The target is a Rap1a immunity protein domain-containing protein from Gammaproteobacteria, possibly represented by a single domain: MSILSRVIGTRKIFIVSLLWTLSASLPAQDVQGNYNVMGLGNNSCSAYVHEHAAHAAYYLSWLAGYMTAYNYTQEDTYSIFSETKNVMQIETWLLDYCKFNGEETFEQATKSLIRNMKYFRIRSKE

The starting binder is a nanobody of 113 residues: DVQLVESGGGLVQPGGSLRLSCAASESIFSYFPMAWYRQGPGEQRELVAVILRSGSTFYADSVKGRFTISRDNAKNMVYLLMSNLRPEDTAVYYCNREDLDPWGQGTQVTVSS

Predicted complex (target, then binder):
Amino acid sequence: MSILSRVIGTRKIFIVSLLWTLSASLPAQDVQGNYNVMGLGNNSCSAYVHEHAAHAAYYLSWLAGYMTAYNYTQEDTYSIFSETKNVMQIETWLLDYCKFNGEETFEQATKSLIRNMKYFRIRSKE
Amino acid sequence: DVQLVESGGGLVQPGGSLRLSCAASESIFSYFPMAWYRQGPGEQRELVAVILRSGSTFYADSVKGRFTISRDNAKNMVYLLMSNLRPEDTAVYYCNREDLDPWGQGTQVTVSS
């Protein structure tokens, strides 16, 4: 084993450690990880819970648009939702989540829903 | 960082029962939905069950009526009671905060004669 092999190994360990810590915090949107949430998605969960009875269709329309963008941008995804028959389950999830997360946005509640529904997504048109 | 440790797996005969446990390192657990996942040999990881802060639950069709997810927010624990186990339930089982945390090593469940 040469002296060069030891020196290279030490530097590689240091570089790898630094790279691992930096990549754990890398942003996804702007260089600092911020992005804008538009429309009703930016409303608080508390507002959604309060307004749901009177404004459900507006929140569902926003949700449909968000889900369309998800389907378009995600690999191996034709539709995050398979049938409209699950609308009550979707609203139950969102209301329950928002009841306990009132300061979060409706978009954050929608992301929680998607993280679970992606496992049942329709992968191909048929 | 939240650390999640799965335990309670083992070898069991068809029709048997096991209770899996998931210990969380931080109390942030109490505000998030928690879930159990599994990955069988040569398969993609799949969602098994979800439990919301309120105690509301959601199950994959393949396990409905056989598995029960529960949580103890005071102890930062999530459980999966598996009953009437079948060979197709053989997998490594993982808990996670909605796929937000690094995956642990999981706990192996083997259902075999």
């Amino acid at each position: 084993m040469s002296i060069l092999s030891r020196v290279i190994g030490t530097r590689k360990i240091f570089i790898v450690s630094l790279l691992w810590t930096l990549s754990a915090s890398l942003p996804a949107q702007d260089v600092q990880g911020n992005y804008n949430v538009m429309g009703l998605g930016n409303n608080s969960c508390s507002a959604y819970v309060h307004e749901h009875a009177a404004h459900a269709a507006y929140y569902l329309s926003w949700l449909a648009g968000y889900m369309t963008a998800y389907n378009y941008t995600q690999e191996d995804t034709y539709s995050i939702f398979s049938e409209t028959k699950n609308v009550m389950q979707i609203e139950t999830w969102l209301l329950d989540y928002c009841k306990f997360n009132g300061e979060e946005t409706f978009e954050q509640a929608t992301k929680s829903l998607i993280r679970n529904m992606k496992y049942f997504r329709i992968r191909s048109k048929e | 960082d939240v650390q999640l440790v799965e335990s309670g797996g083992g070898l069991v005969q068809p029709g048997g029962s096991l209770r899996l446990s998931c210990a969380a390192s931080e109390s942030i657990f109490s505000y998030f939905p928690m879930a159990w996942y599994r990955q069988g040999p040569g398969e993609q990881r799949e969602l098994v069950a979800v439990i919301l802060r309120s105690g509301s639950t959601f199950y994959a069709d393949s396990v409905k009526g056989r598995f029960t997810i529960s949580r103890d927010n005071a102890k930062n624990m999530v459980y999966l009671l598996m009953s009437n186990l079948r060979p197709e339930d053989t997998a490594v089982y993982y808990c996670n905060r909605e796929d937000l945390d690094p995956w642990g090593q999981g706990t192996q469940v083997t259902v075999s004669s």

Residues are numbered sequentially along each chain, not by an antibody scheme. The site is largely helical. At one end, the binder's CDR1 and CDR2 meet target Trp93, Asp96, Tyr97 and Phe100. At the other, CDR3 reaches the basic target residues Arg115 and Lys118, while framework side chains cover target Tyr119 and Phe120. All structures and binding outcomes here are computed, not measured. Each trial modifies the incumbent, the best design so far.

The first trial, Val50Phe in CDR2, gives lower predicted affinity than the starting design. The valine rests against target Trp93 and Asn116, and the variant cannot be placed reliably on the target. An aromatic ring is probably too large for this space.

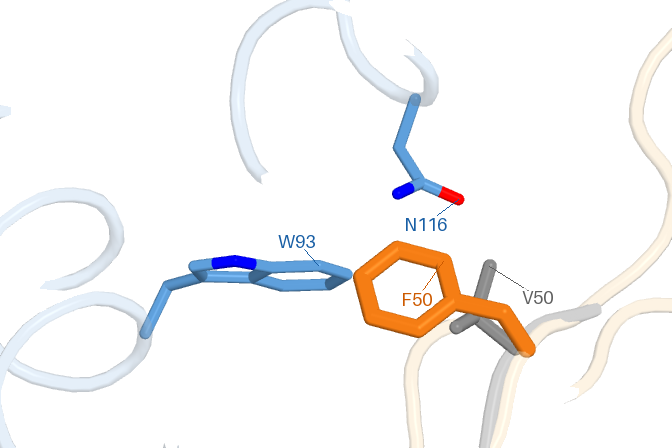
Val50Phe overlaid on the earlier pose, with the old side chain gray, the new one orange, and target Trp93 and Asn116 blue. Here and below, any dashes link polar atoms that lie close in one sampled model; the text counts only contacts that most of the models share.

If Tyr31Phe in CDR1 and Val50Lys were made together, binding would probably be compromised. Binder Tyr31 has no consistent contact at this stage, and the variant has no dependable pose. Burying a long, charged lysine beside target Trp93 is a plausible cost, although the two mutations are not separated.

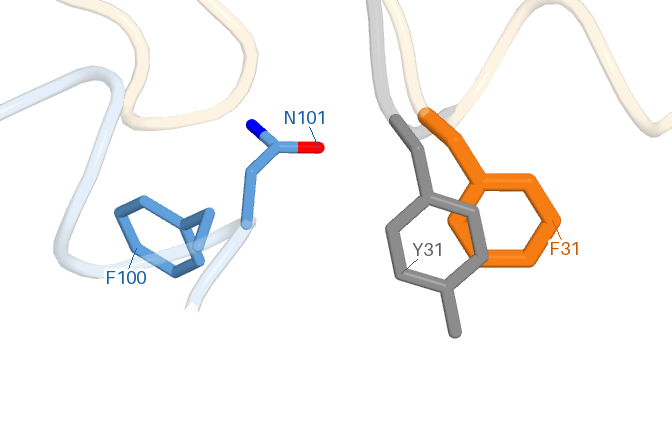
Tyr31Phe overlaid on the earlier pose, beside target Phe100 and Asn101.

In this model, Ser56Thr in CDR2 with Asp101Glu in CDR3 appears to leave the nanobody better at binding. The serine's hydrogen bond to target Asp96 gives way to light contact with target Thr92 and Asp96, while binder residue 101 has no steady partner in either form. Binder Phe58 and Asp99 gain packing against target Gln89 and Tyr119, respectively, and binder Glu98 loses a hydrogen bond to target Asn116. These shifts single out neither mutation, and both are carried forward.

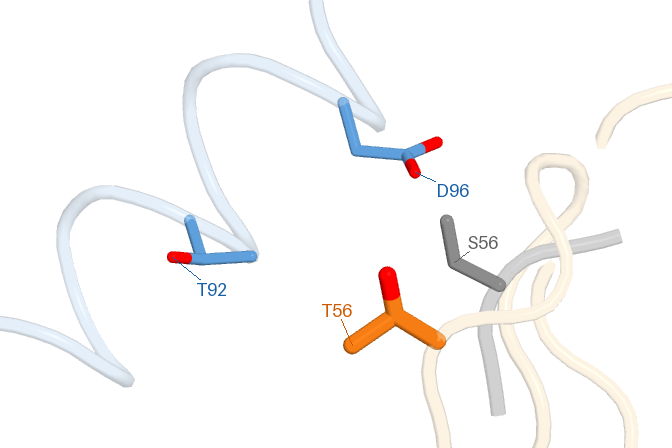
Ser56Thr beside target Thr92 and Asp96.

Under Ser54Arg, predicted affinity falls sharply. The CDR2 serine hydrogen bonds to target Asp96, and although arginine could in principle pair with that acid, no reliable pose emerges. The position seems to need a small side chain more than a complementary charge.

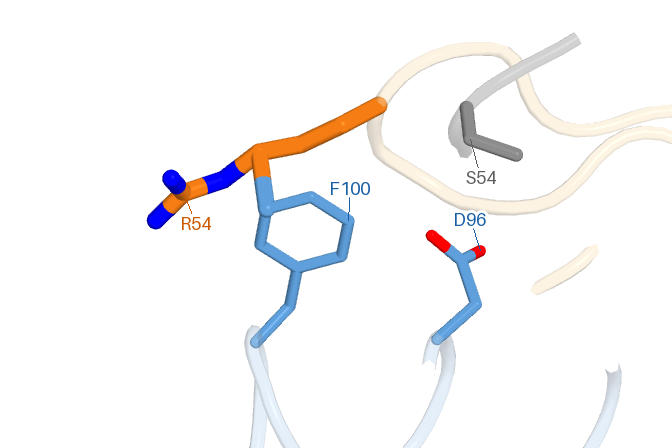
Ser54Arg beside target Asp96 and Phe100.

As for Phe32Asn in CDR1, the design is predicted to bind better and becomes the incumbent. The phenylalanine only grazes target Tyr97, Asn101 and Glu104, and the asparagine makes no lasting contact. Removing a poorly used hydrophobic ring may help, but no new interaction explains the gain.

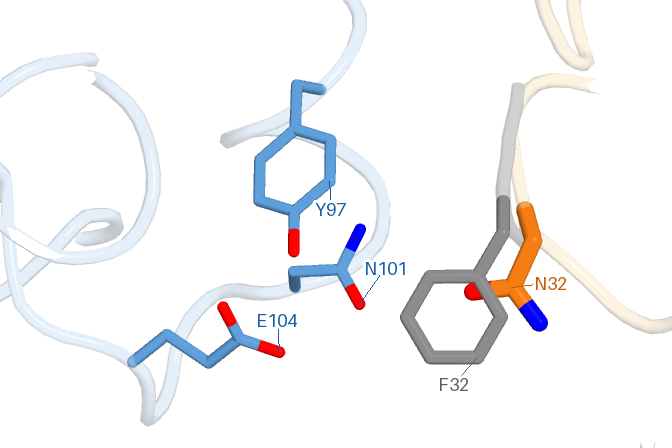
Phe32Asn with target Tyr97, Asn101 and Glu104.

The Leu52Asn variant has far lower predicted affinity than the incumbent. This CDR2 leucine lies against target Trp93 and Asp96, and with asparagine the binding pose becomes uncertain. A polar amide is probably a poor substitute for hydrocarbon against the tryptophan ring.

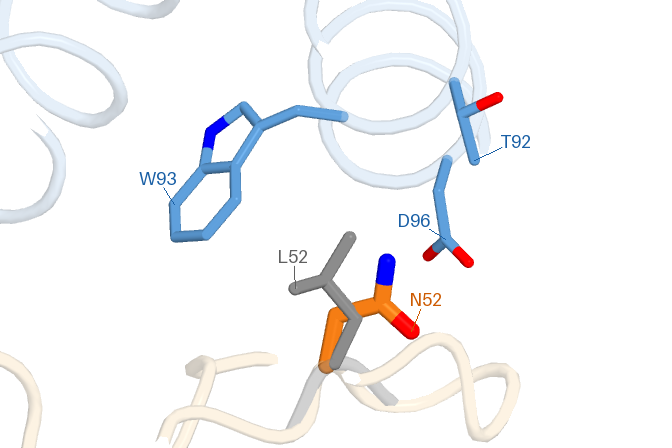
Leu52Asn overlaid on the earlier pose, beside target Thr92, Trp93 and Asp96.

If Asp99Gly were made in CDR3, binding would probably suffer. The aspartate forms a salt bridge with target Lys118 and both hydrogen bonds to and packs against target Tyr119. Glycine keeps none of this, and binder Arg97 now sits near the similarly charged target Arg115, which may add to the cost.

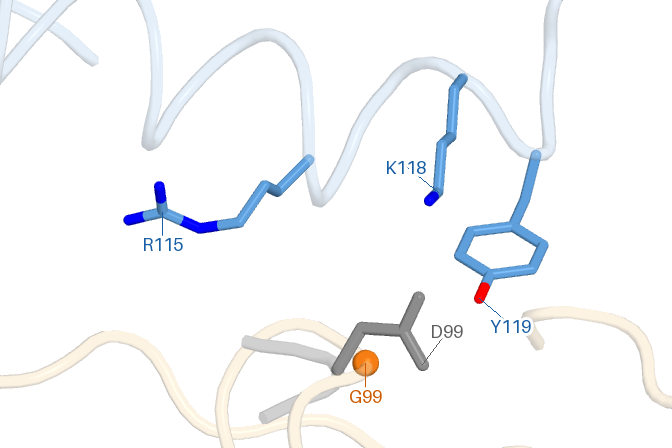
Asp99Gly with target Arg115, Lys118 and Tyr119.

Tyr59Arg in CDR2 with Leu100Arg in CDR3 leaves modelled binding no better or worse, so the incumbent stands. Binder residue 59 only brushes target Phe120 in either form. At binder position 100, arginine packs against target Arg115 as leucine does, and its long aliphatic stem may preserve enough contact to make the like charges tolerable.

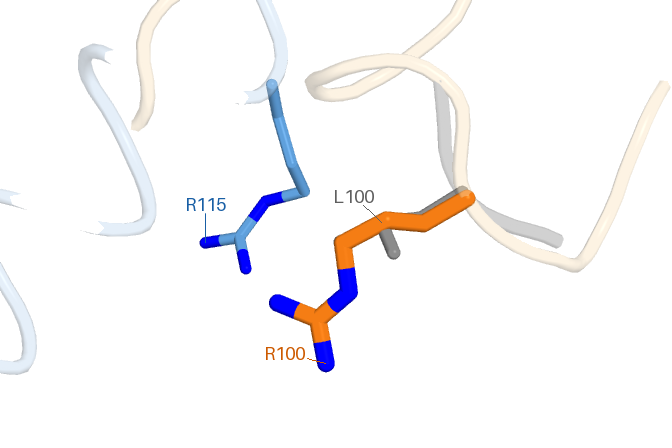
Leu100Arg beside target Arg115.

Under Glu98Gln in CDR3, predicted affinity holds steady, and the mutation is not kept. The salt bridge to target Arg115 disappears, but glutamine retains the hydrogen bond to target Ser112, adds one to its backbone and packs against both residues. Binder Val50 also gains contact with target Asn116. Hydrogen bonding and packing can apparently stand in for charge here.

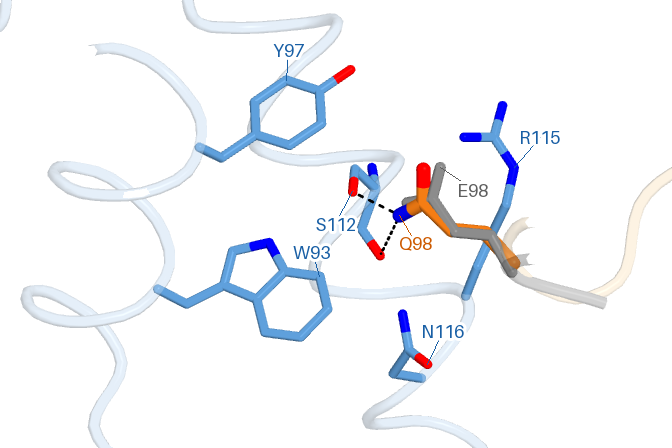
Glu98Gln among target Trp93, Tyr97, Ser112, Arg115 and Asn116.

With Leu52Gly and Thr56Leu together, the nanobody is expected to end up binding worse. The new leucine packs against target Thr92 and Asp96, but the glycine scarcely reaches target Trp93 and Asp96. In light of Leu52Asn, the likeliest reading is that packing at binder position 56 cannot replace what Leu52 provides.

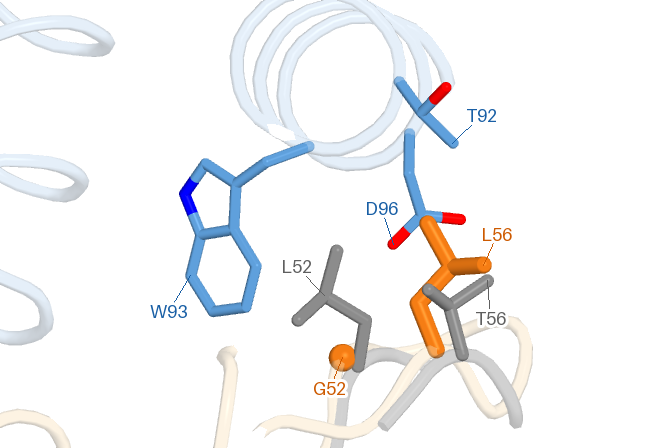
Thr56Leu and Leu52Gly beside target Thr92, Trp93 and Asp96.

The Ser54Glu variant has lower computed affinity than the incumbent. Glutamate gains a salt bridge with target Lys99 and packing against target Phe100, and further contacts appear elsewhere. However, its hydrogen bond to target Asp96 comes from the backbone, and its carboxylate lies near that acid. Repulsion and the loss of the small hydroxyl may outweigh the additions.

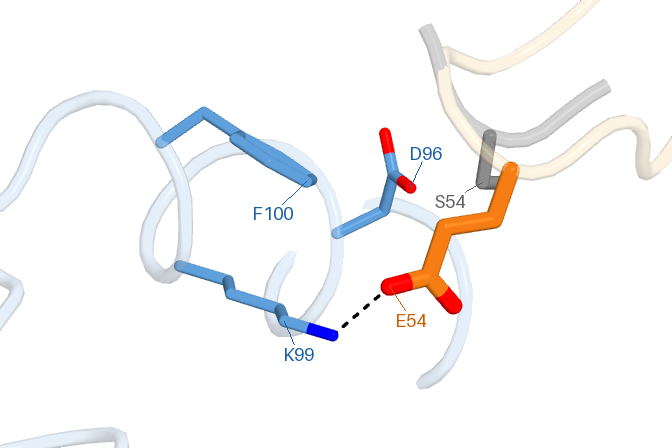
Ser54Glu beside target Asp96, Lys99 and Phe100.

Making Tyr31Asn would probably improve binding, and this mutation joins the incumbent. By this stage the tyrosine lies against target Phe100. Asparagine keeps that contact and adds a hydrogen bond to the same residue's backbone, while binder Val50 gains packing against target Asn116. The short amide seems well placed to reach the target's main chain.

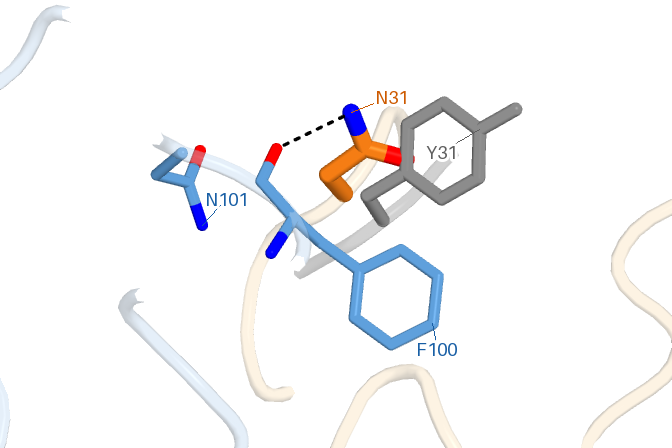
Tyr31Asn beside target Phe100 and Asn101.

In this model, Val50Leu with Leu100Trp appears to leave the nanobody far worse at binding. Binder Leu50 still meets target Trp93 and Asn116, but the tryptophan hardly engages target Arg115, and a hydrogen bond that the incumbent's Thr56 now makes to target Asp96 is lost. Either enlargement could disturb the fit.

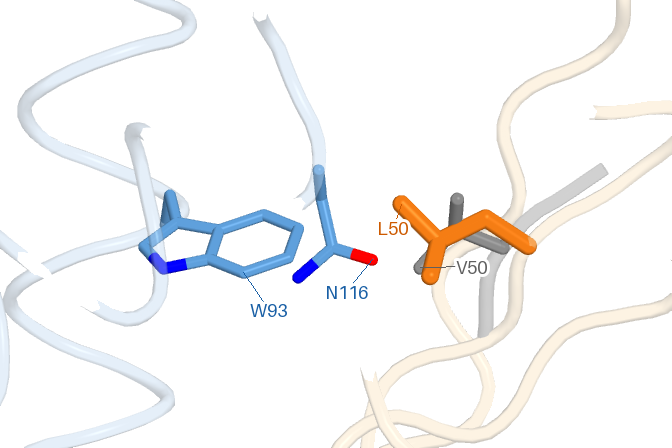
Val50Leu beside target Trp93 and Asn116.

Under Tyr59Trp, computed affinity is about unchanged, and the tyrosine stays. Either ring merely skims target Phe120, suggesting that this position is peripheral to the interface.

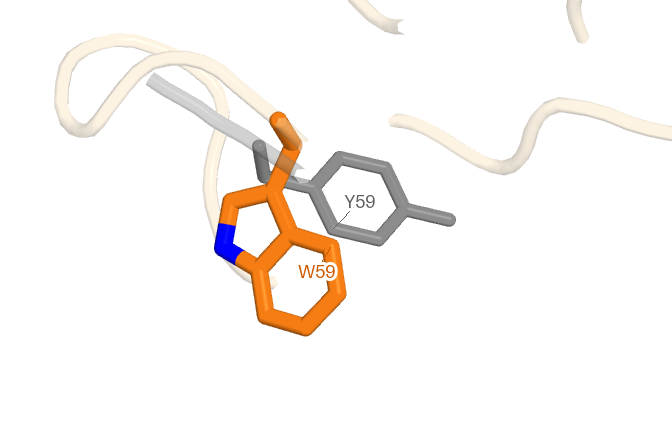
Tyr59Trp, with no target residue close enough to be drawn.

As for Leu100Gly, the design is predicted to bind worse. The leucine's packing against target Arg115 vanishes, and binder Asp99 now rests against that arginine, giving up its contacts with target Lys118 and Tyr119. Leucine may therefore help hold CDR3 in a shape that flexible glycine cannot maintain.

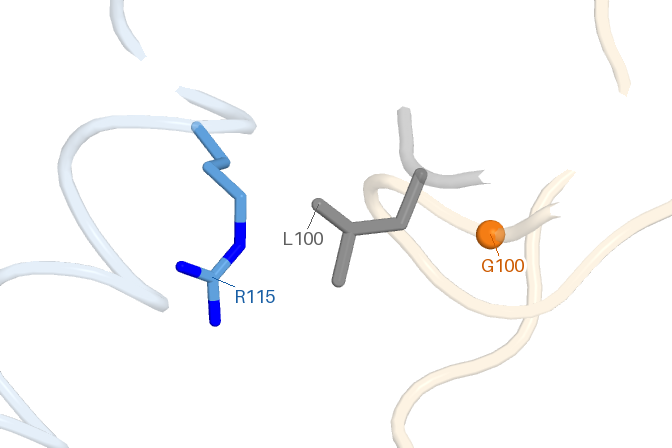
Leu100Gly with target Arg115.

The Asp99Asn variant has lower predicted affinity than the incumbent. Asparagine preserves the hydrogen bond and packing with target Tyr119 but loses the salt bridge to target Lys118, while binder Glu98 gains a hydrogen bond to target Asn116. Because the side chain's shape hardly changes, this trial points to the negative charge more clearly than Asp99Gly does.

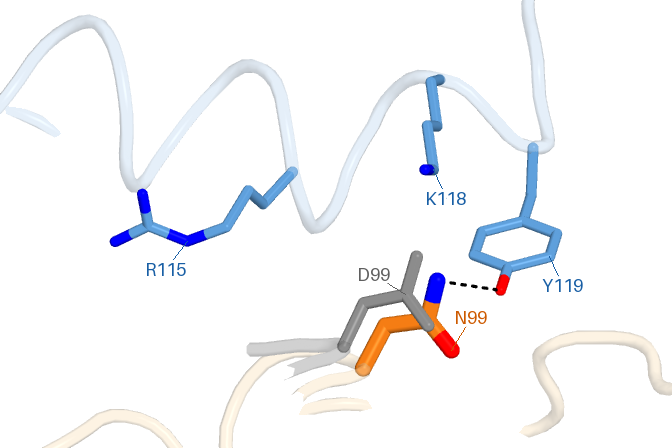
Asp99Asn with target Arg115, Lys118 and Tyr119.

If Asn31Phe were made, binding would probably be severely compromised. Phenylalanine still lies against target Phe100 but cannot supply the hydrogen bond to its backbone, and binder Glu98 loses packing against target Ser112. This supports the inference that asparagine's advantage comes from its polar group.

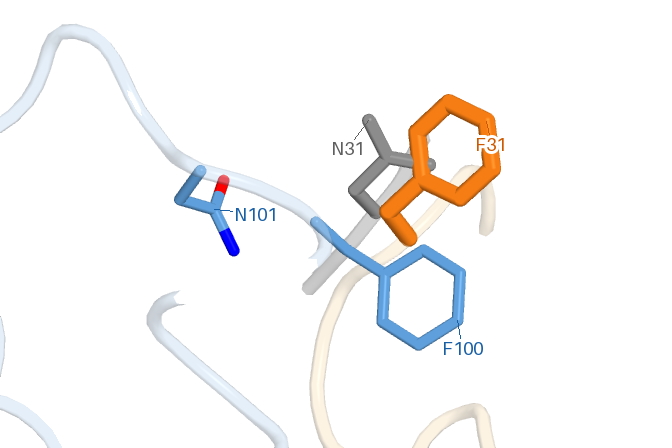
Asn31Phe beside target Phe100 and Asn101.

In this model, Ser54His appears to weaken binding. Histidine hydrogen bonds to target Lys99 and packs against target Phe100, but bonds to target Asp96 through its backbone, and binder Val50 loses contact with target Asn116. Three larger residues of differing charge have now fared worse than serine, which suggests that its compact hydroxyl matters.

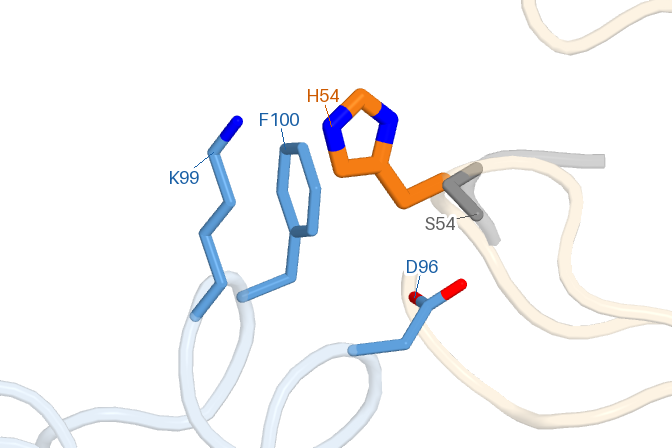
Ser54His beside target Asp96, Lys99 and Phe100.

Under Thr56Arg, predicted affinity stays about level, and the incumbent is retained. Arginine replaces the hydrogen bond to target Asp96 with a salt bridge and packs against target Thr92. The cost of ordering and desolvating a long, charged side chain may cancel those gains.

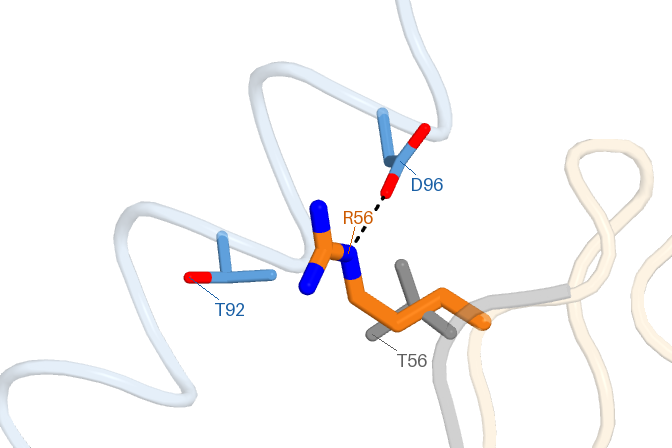
Thr56Arg beside target Thr92 and Asp96.

The best design overall carries Tyr31Asn, Phe32Asn, Ser56Thr and Asp101Glu. It is predicted to bind far better than the starting nanobody, although its modelled interface is only moderately confident.

Its sequence is: DVQLVESGGGLVQPGGSLRLSCAASESIFSNNPMAWYRQGPGEQRELVAVILRSGTTFYADSVKGRFTISRDNAKNMVYLLMSNLRPEDTAVYYCNREDLEPWGQGTQVTVSS

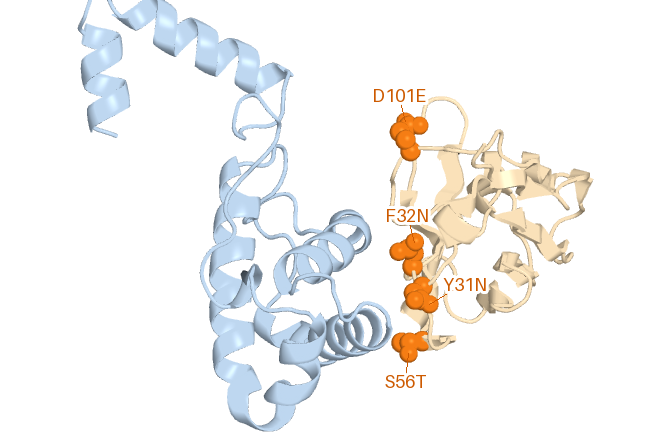
The final complex, with the target pale blue, the binder pale orange and the side chains that differ from the start as orange spheres.

Against this target, the predictions favor a closely fitted hydrophobic center flanked by specific polar contacts. Binder Val50 and Leu52 cover target Trp93, and every variant that enlarges the former or makes the latter polar or tiny fares worse. Binder Pro33, Tyr37, Leu47, Arg53 and Phe58 also pack against the target's aromatic residues, but remain untested. Around this center, the predictions favor asparagine at binder position 31 for the backbone of target Phe100, serine at 54 for target Asp96, an acid at 99 for target Lys118, and an aliphatic stretch at 100 against target Arg115. Asparagine is also preferred to phenylalanine at binder position 32.

There is more latitude at binder position 98, which accepts glutamate or glutamine, at 56, which accepts threonine or arginine, and at the peripheral 59. Beyond disturbing the hydrophobic center, the binder changes that the predictions disfavor are phenylalanine at 31, a larger side chain at 54, loss of charge at 99 and glycine at 99 or 100.